# Replacing residues in an antibody against a DUF5659 domain-containing protein

The target is a DUF5659 domain-containing protein: MSRDRLHGDLICTEDGYKTCDLYLAAFFATAGCPIKSTTRDAKKVFFLFENNELIEKLKSDYFLRQAKVDALSYADNIKSLKSLCASIIGSRDSHR

The starting antibody Fv, numbered sequentially along each chain: VH: EVQLVQSGAEVKKPGASVKVSCKASGYNIANHYMYWVRQAPGQGLEWIGEIHPALGRKNFNEKFKSRATLTVDTSTSTAYLELSSLRSEDTAVYYCARDLSLTYWGQGTLVTVSS VL: DIQMTQSPSSLSASVGDRVTITCKASQNINYFLAWFQQKPGKAPKGLIRSATKLVSGVPSRFSGSGSGTDFTLTISSLQPEDFATYYCQQYSGTPTTFGQGTKVEIK

Every structure and outcome here is a computed prediction, not a measurement.

## VL Y31P/Y91F

Q: Is predicted binding worse or better with VL Y31P/Y91F?

A: Neither, so the starting design remains the baseline. In CDR-L1, Tyr31 only grazes target Glu56 and Ser60, and proline makes no steady contact. In CDR-L3, Phe91 packs against target Glu53, which tyrosine merely brushes. VL Arg49, however, loses its packing and salt bridge with Glu53, so gains and losses may cancel.

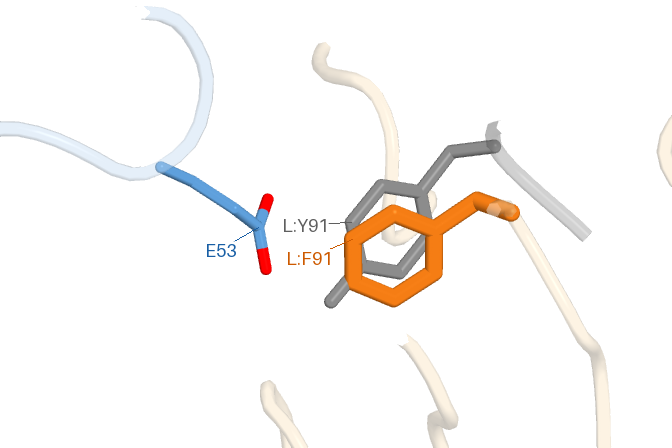
VL Y91F beside target Glu53, with the old side chain gray, the new one orange and the target blue. In every panel, a dashed line is a polar contact in that particular model; only those that persist from model to model count as bonds in the text.

## VL Y31I/S92R

Q: Relative to the baseline, is VL Y31I/S92R modelled as a tighter or a looser binder?

A: Neither, and the baseline stays. Ile31 makes no steady contact. Arg92 in CDR-L3 keeps serine's backbone hydrogen bond to target Lys57, adding a salt bridge to Asp61 and a hydrogen bond to Gln66. It also brings positive charge near Lys57, and VH Ser101 loses its backbone bond to target Glu53, which may offset the additions.

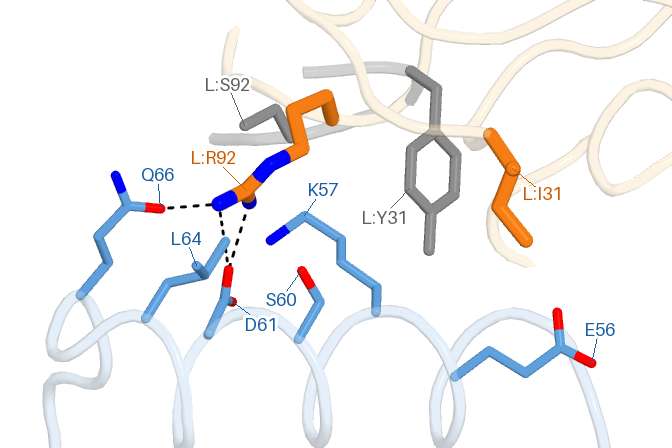
VL Y31I/S92R with target Glu56, Lys57, Ser60, Asp61, Leu64 and Gln66.

## VL F32L/S50P/S92T

Q: Would VL F32L/S50P/S92T be expected to tighten or loosen the grip on the target?

A: Loosen it, so the mutant is dropped. It has no reliable modelled placement. In the baseline, Phe32 of CDR-L1 rests on target Lys57 and Ser60, Ser50 of CDR-L2 skims Glu56, and Ser92 bonds to Lys57. Leucine may cover the target helix less well than a ring, but any of the three replacements could be responsible.

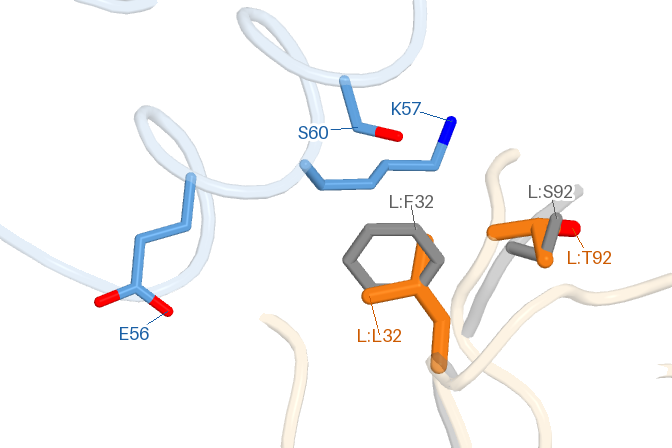
VL F32L/S92T overlaid on the baseline pose, with target Glu56, Lys57 and Ser60.

## VH D99E

Q: Is computed binding worse or better with VH D99E?

A: Better, and this mutant becomes the baseline. Both aspartate and glutamate put a negative charge in CDR-H3 close to target Glu53, so the contacts do not explain the gain. Glutamate's extra methylene might give its charge more freedom to settle.

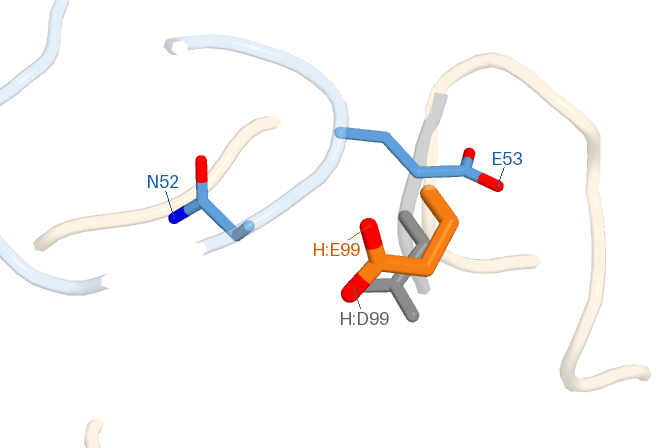
VH D99E near target Asn52 and Glu53.

## VH L100A and VL Y91F/S92Y

Q: Is VH L100A with VL Y91F/S92Y predicted to be a tighter or a looser binder than the baseline?

A: Much looser, so it is discarded. The model cannot place it with confidence. Leu100 in CDR-H3 packs against target Leu54 and Lys57, and alanine would remove most of that nonpolar surface. Y91F was tolerated earlier, which points toward Ala100 or the bulky Tyr92 without separating them.

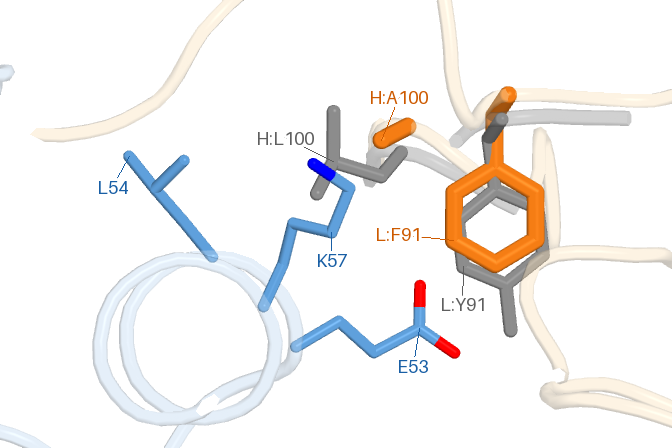
VH L100A and VL Y91F overlaid on the baseline pose, with target Glu53, Leu54 and Lys57.

## VH T103L and VL Y91Q

Q: Would VH T103L with VL Y91Q tighten or loosen the modelled grip?

A: Loosen it greatly, and the baseline holds. No dependable complex emerges. Thr103 of CDR-H3 and VL Tyr91 both lie at the edge of target Glu53, with only faint contact. They may help shape the binding loops, though their effects cannot be separated here.

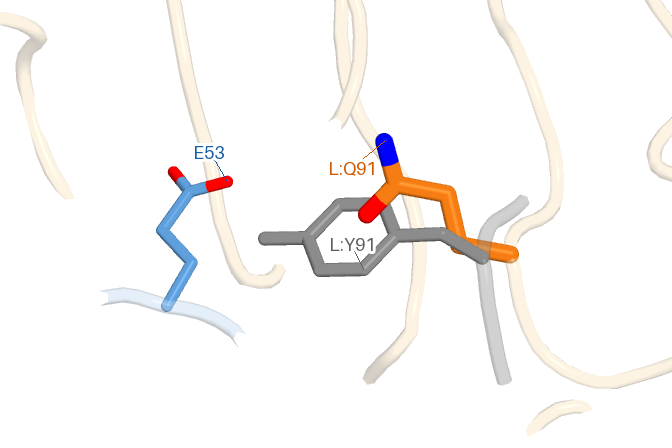
VL Y91Q overlaid on the baseline pose beside target Glu53.

## VH E99D and VL Y31W

Q: Is predicted binding worse or better with VH E99D and VL Y31W?

A: Far worse, so Glu99 and Tyr31 stay. The mutant's placement is uncertain. Restoring Asp99 near target Glu53 undoes the earlier gain, but the starting design docks with that aspartate, so Trp31 probably contributes. Tyr31 has no steady target contact in the baseline, and a larger ring may crowd its surroundings.

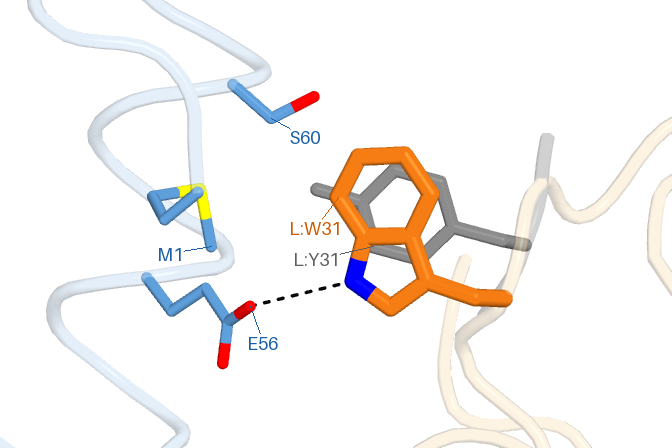
VL Y31W with target Met1, Glu56 and Ser60.

## VL F32W/R49I/Y91E

Q: Relative to the baseline, is VL F32W/R49I/Y91E a tighter or a looser binder in the model?

A: Much looser, and it is set aside. No trustworthy pose is found. Isoleucine cannot make the salt bridges that framework Arg49 forms with target Glu53 and Glu56, and Glu91 would add an acid beside Glu53. Those changes could mask any effect of enlarging the ring that lies on target Lys57 and Ser60.

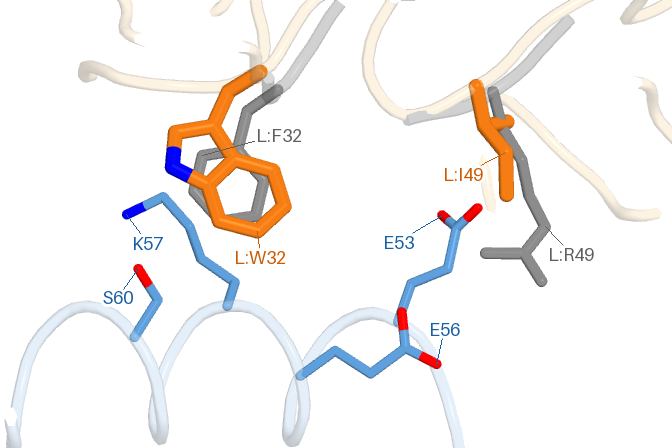
VL F32W/R49I overlaid on the baseline pose, with target Glu53, Glu56, Lys57 and Ser60.

## VH R57F/L100I

Q: Would VH R57F/L100I be expected to tighten or loosen the grip?

A: Neither, likely, so the baseline is unchanged. In CDR-H2, Phe57 trades arginine's hydrogen bond to the backbone of target Thr30 for a light touch. Ile100 keeps the packing on target Leu54 and Lys57 and adds Glu53, while VH Ser101 loses its backbone bond to Glu53. A similarly sized hydrophobe seems able to stand in for Leu100.

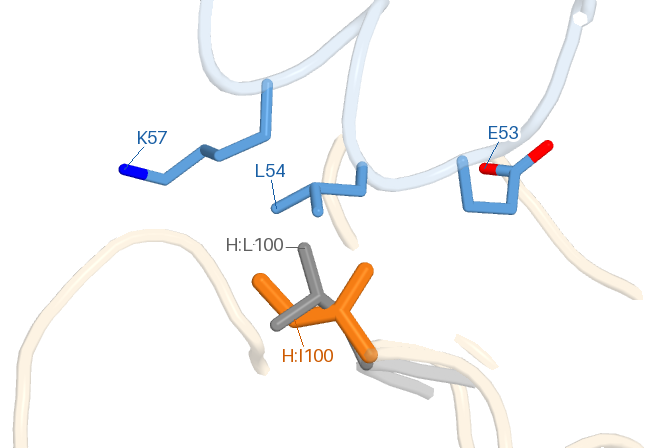
VH L100I with target Glu53, Leu54 and Lys57.

## VH R57N/S101P and VL S50G

Q: Is computed binding worse or better with VH R57N/S101P and VL S50G?

A: Far worse, and none of these replacements is kept. The model finds no convincing arrangement. Ser101 in CDR-H3 hydrogen-bonds to target Glu53 through both backbone and side chain, and proline has neither an amide hydrogen nor a hydroxyl. That makes it a suspect, although shortening Arg57 near target Thr30 or removing the Ser50 side chain near Glu56 could contribute.

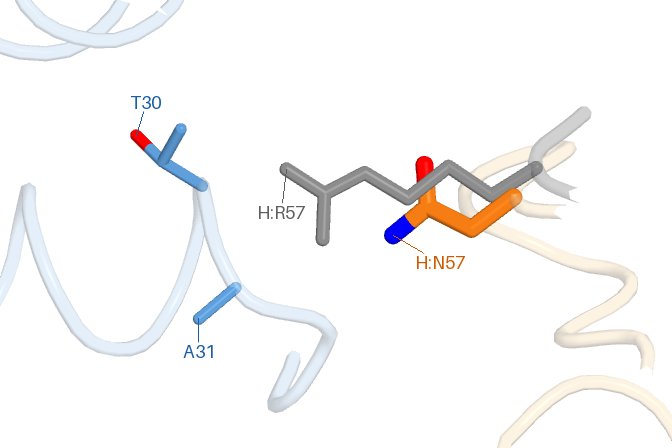
VH R57N overlaid on the baseline pose, with target Thr30 and Ala31.

## VH T103N and VL Y91L

Q: Is VH T103N with VL Y91L modelled as a tighter or a looser binder than the baseline?

A: Much looser, so the baseline stands. Its docking is unresolved. The same pair bordering target Glu53 changes again, this time with the polar and nonpolar replacements swapped. Hydrophobicity alone may not substitute for the Tyr91 ring, but Asn103 could equally be the cause.

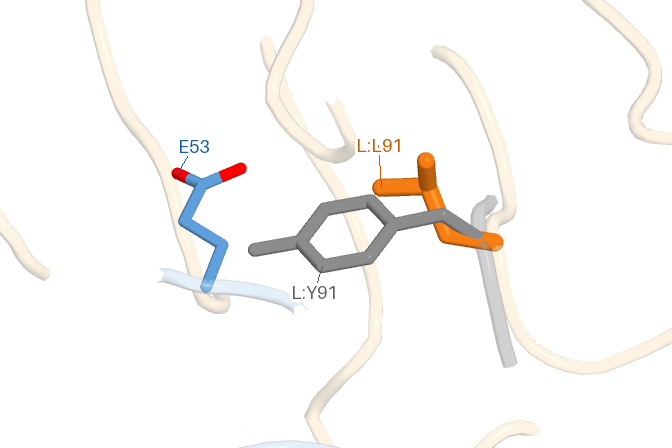
VL Y91L overlaid on the baseline pose beside target Glu53.

## VL Y91E

Q: Would VL Y91E tighten or loosen the predicted grip?

A: Loosen it sharply, and Tyr91 stays. This replacement alone leaves no credible pose, although tyrosine only brushes target Glu53 and Lys57. Repulsion from Glu53 is plausible. Since the mutants with uncharged glutamine and leucine also fare badly, losing the aromatic ring may matter too.

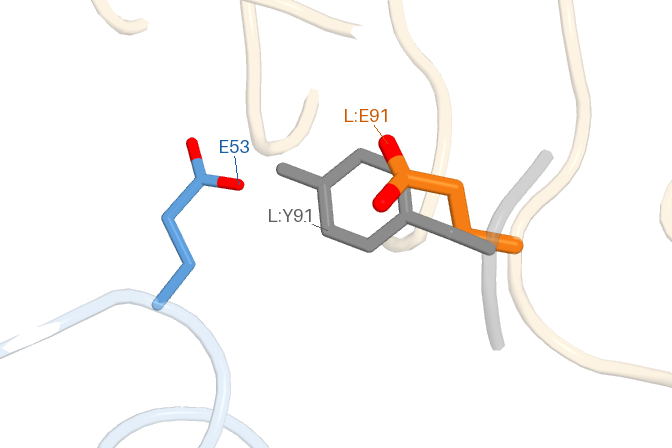
VL Y91E overlaid on the baseline pose beside target Glu53.

## VH R57H and VL F32W

Q: Is predicted binding worse or better with VH R57H and VL F32W?

A: Better, and both enter the baseline. His57 gives up arginine's backbone bond and just grazes target Thr30. Trp32 packs on target Lys57 and Ser60 as phenylalanine does, perhaps more extensively, but neither replacement can take sole credit. The earlier setback with Trp32 may simply reflect the accompanying Y91E.

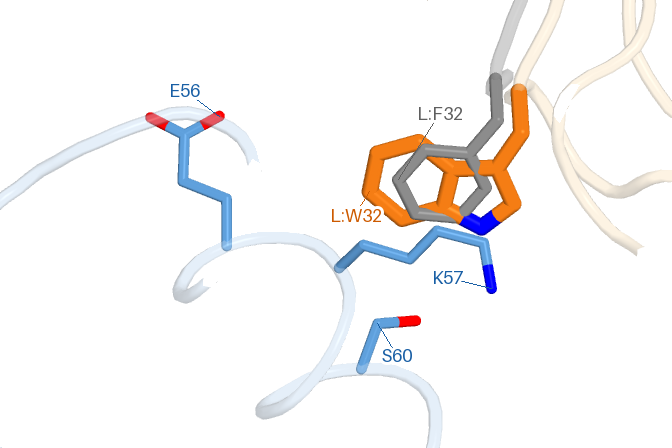
VL F32W with target Glu56, Lys57 and Ser60.

## VH A54G/K58T/S101N

Q: Relative to the baseline, is VH A54G/K58T/S101N computed to be a tighter or a looser binder?

A: Tighter, and all three carry forward. Positions 54 and 58 in CDR-H2 make no steady target contact before or after. Asn101 packs on target Glu53 in place of serine's hydrogen bonds, and VH Leu100 loses its backbone bond and packing there.

VH Arg98 gains a salt bridge to target Glu50, VH Glu99 now neighbors Glu50 instead of Glu53, and VL Trp32 gains packing on target Glu56. This rearrangement may explain the gain, but no single replacement is isolated.

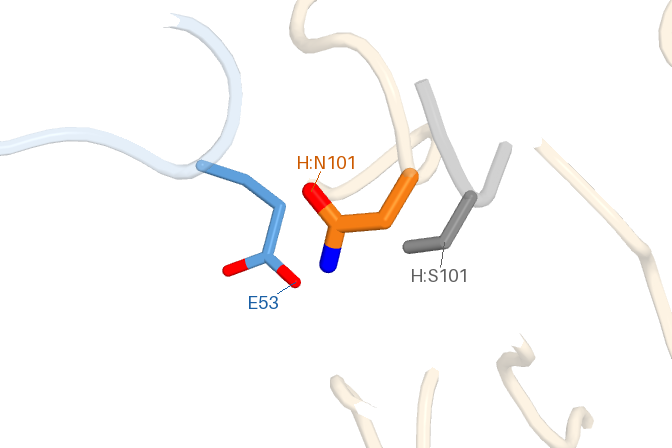
VH S101N beside target Glu53.

## VL W32Y

Q: Would VL W32Y be expected to tighten or loosen the grip?

A: Loosen it greatly, so Trp32 remains. The mutant cannot be reliably positioned. Tryptophan covers target Glu56 and Lys57, and tyrosine offers a smaller ring. Phenylalanine docks in earlier baselines, however, so the added hydroxyl or the rearranged interface may also matter.

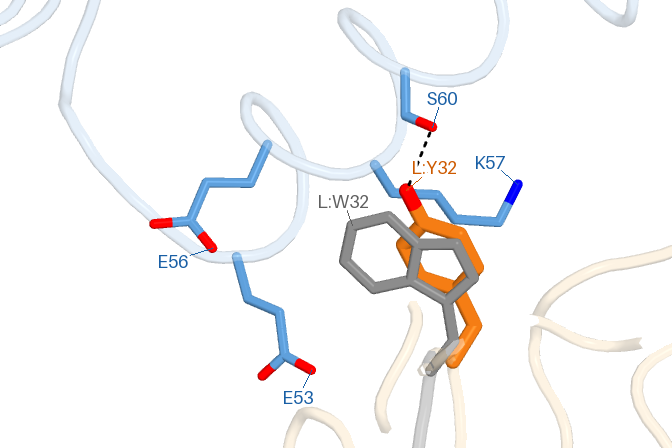
VL W32Y with target Glu53, Glu56, Lys57 and Ser60.

## VH L100Q and VL W32D/Y91R

Q: Is modelled binding worse or better with VH L100Q and VL W32D/Y91R?

A: Far worse, and the baseline is retained. No well-defined complex results. Leu100 packs on target Leu54 and Lys57, Trp32 on Glu56 and Lys57, and Tyr91 now both packs against and hydrogen-bonds to Glu53. Making all three polar or charged probably dismantles this packing, even though Arg91 could complement Glu53.

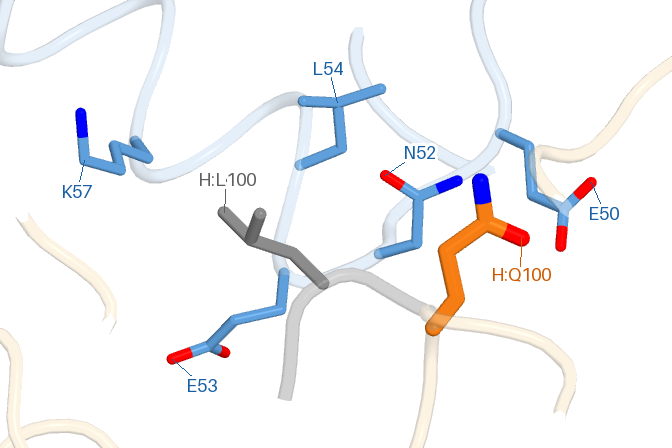
VH L100Q overlaid on the baseline pose, with target Glu50, Asn52, Glu53, Leu54 and Lys57.

## The resulting design and what the target favors

The best design carries VH A54G/R57H/K58T/D99E/S101N and VL F32W. It is predicted to bind far better than the start, with moderate confidence in the interface.

Its sequence is: VH: EVQLVQSGAEVKKPGASVKVSCKASGYNIANHYMYWVRQAPGQGLEWIGEIHPGLGHTNFNEKFKSRATLTVDTSTSTAYLELSSLRSEDTAVYYCARELNLTYWGQGTLVTVSS VL: DIQMTQSPSSLSASVGDRVTITCKASQNINYWLAWFQQKPGKAPKGLIRSATKLVSGVPSRFSGSGSGTDFTLTISSLQPEDFATYYCQQYSGTPTTFGQGTKVEIK

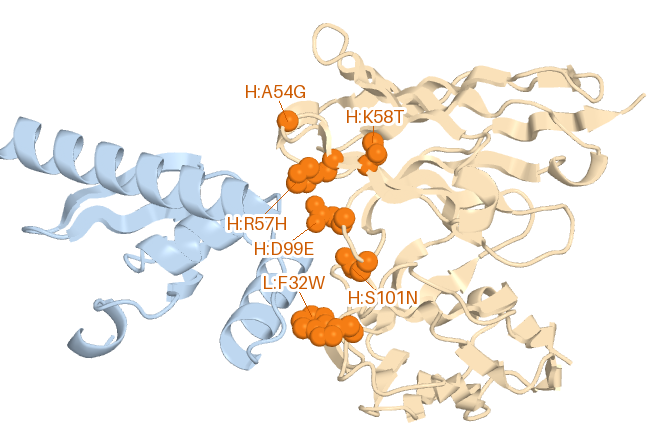
The final complex, with the target pale blue, the binder pale orange and side chains that differ from the start as orange spheres.

The predictions favor nonpolar and aromatic packing along the target helix from Glu53 to Lys57. That means leucine or isoleucine at VH 100 against Leu54 and Lys57, VH Tyr33 on Leu54, tryptophan at VL 32 over Glu56 and Lys57, and an aromatic ring at VL 91 beside Glu53.

Positive charges and hydrogen bond donors meet the target's acids. VL Arg49 pairs with Glu53 and Glu56, VL Lys53 with Glu56, and VH Arg98 with Glu50, while VL Ser50 bonds to Glu53 and VH His32 to Glu50. VH Asn31 and His52 hold the target loop at Pro34 and Gly32. Most of these positions are never varied alone, so their roles are inferred from the model. At VH 99, glutamate is favored over aspartate despite the nearby acids.

The clearest replacements to avoid are glutamate at VL 91 and tyrosine in place of VL Trp32. Evidence from combined mutants also argues against a small or polar residue at VH 100, proline at VH 101, tryptophan at VL 31, and any non-aromatic residue at VL 91.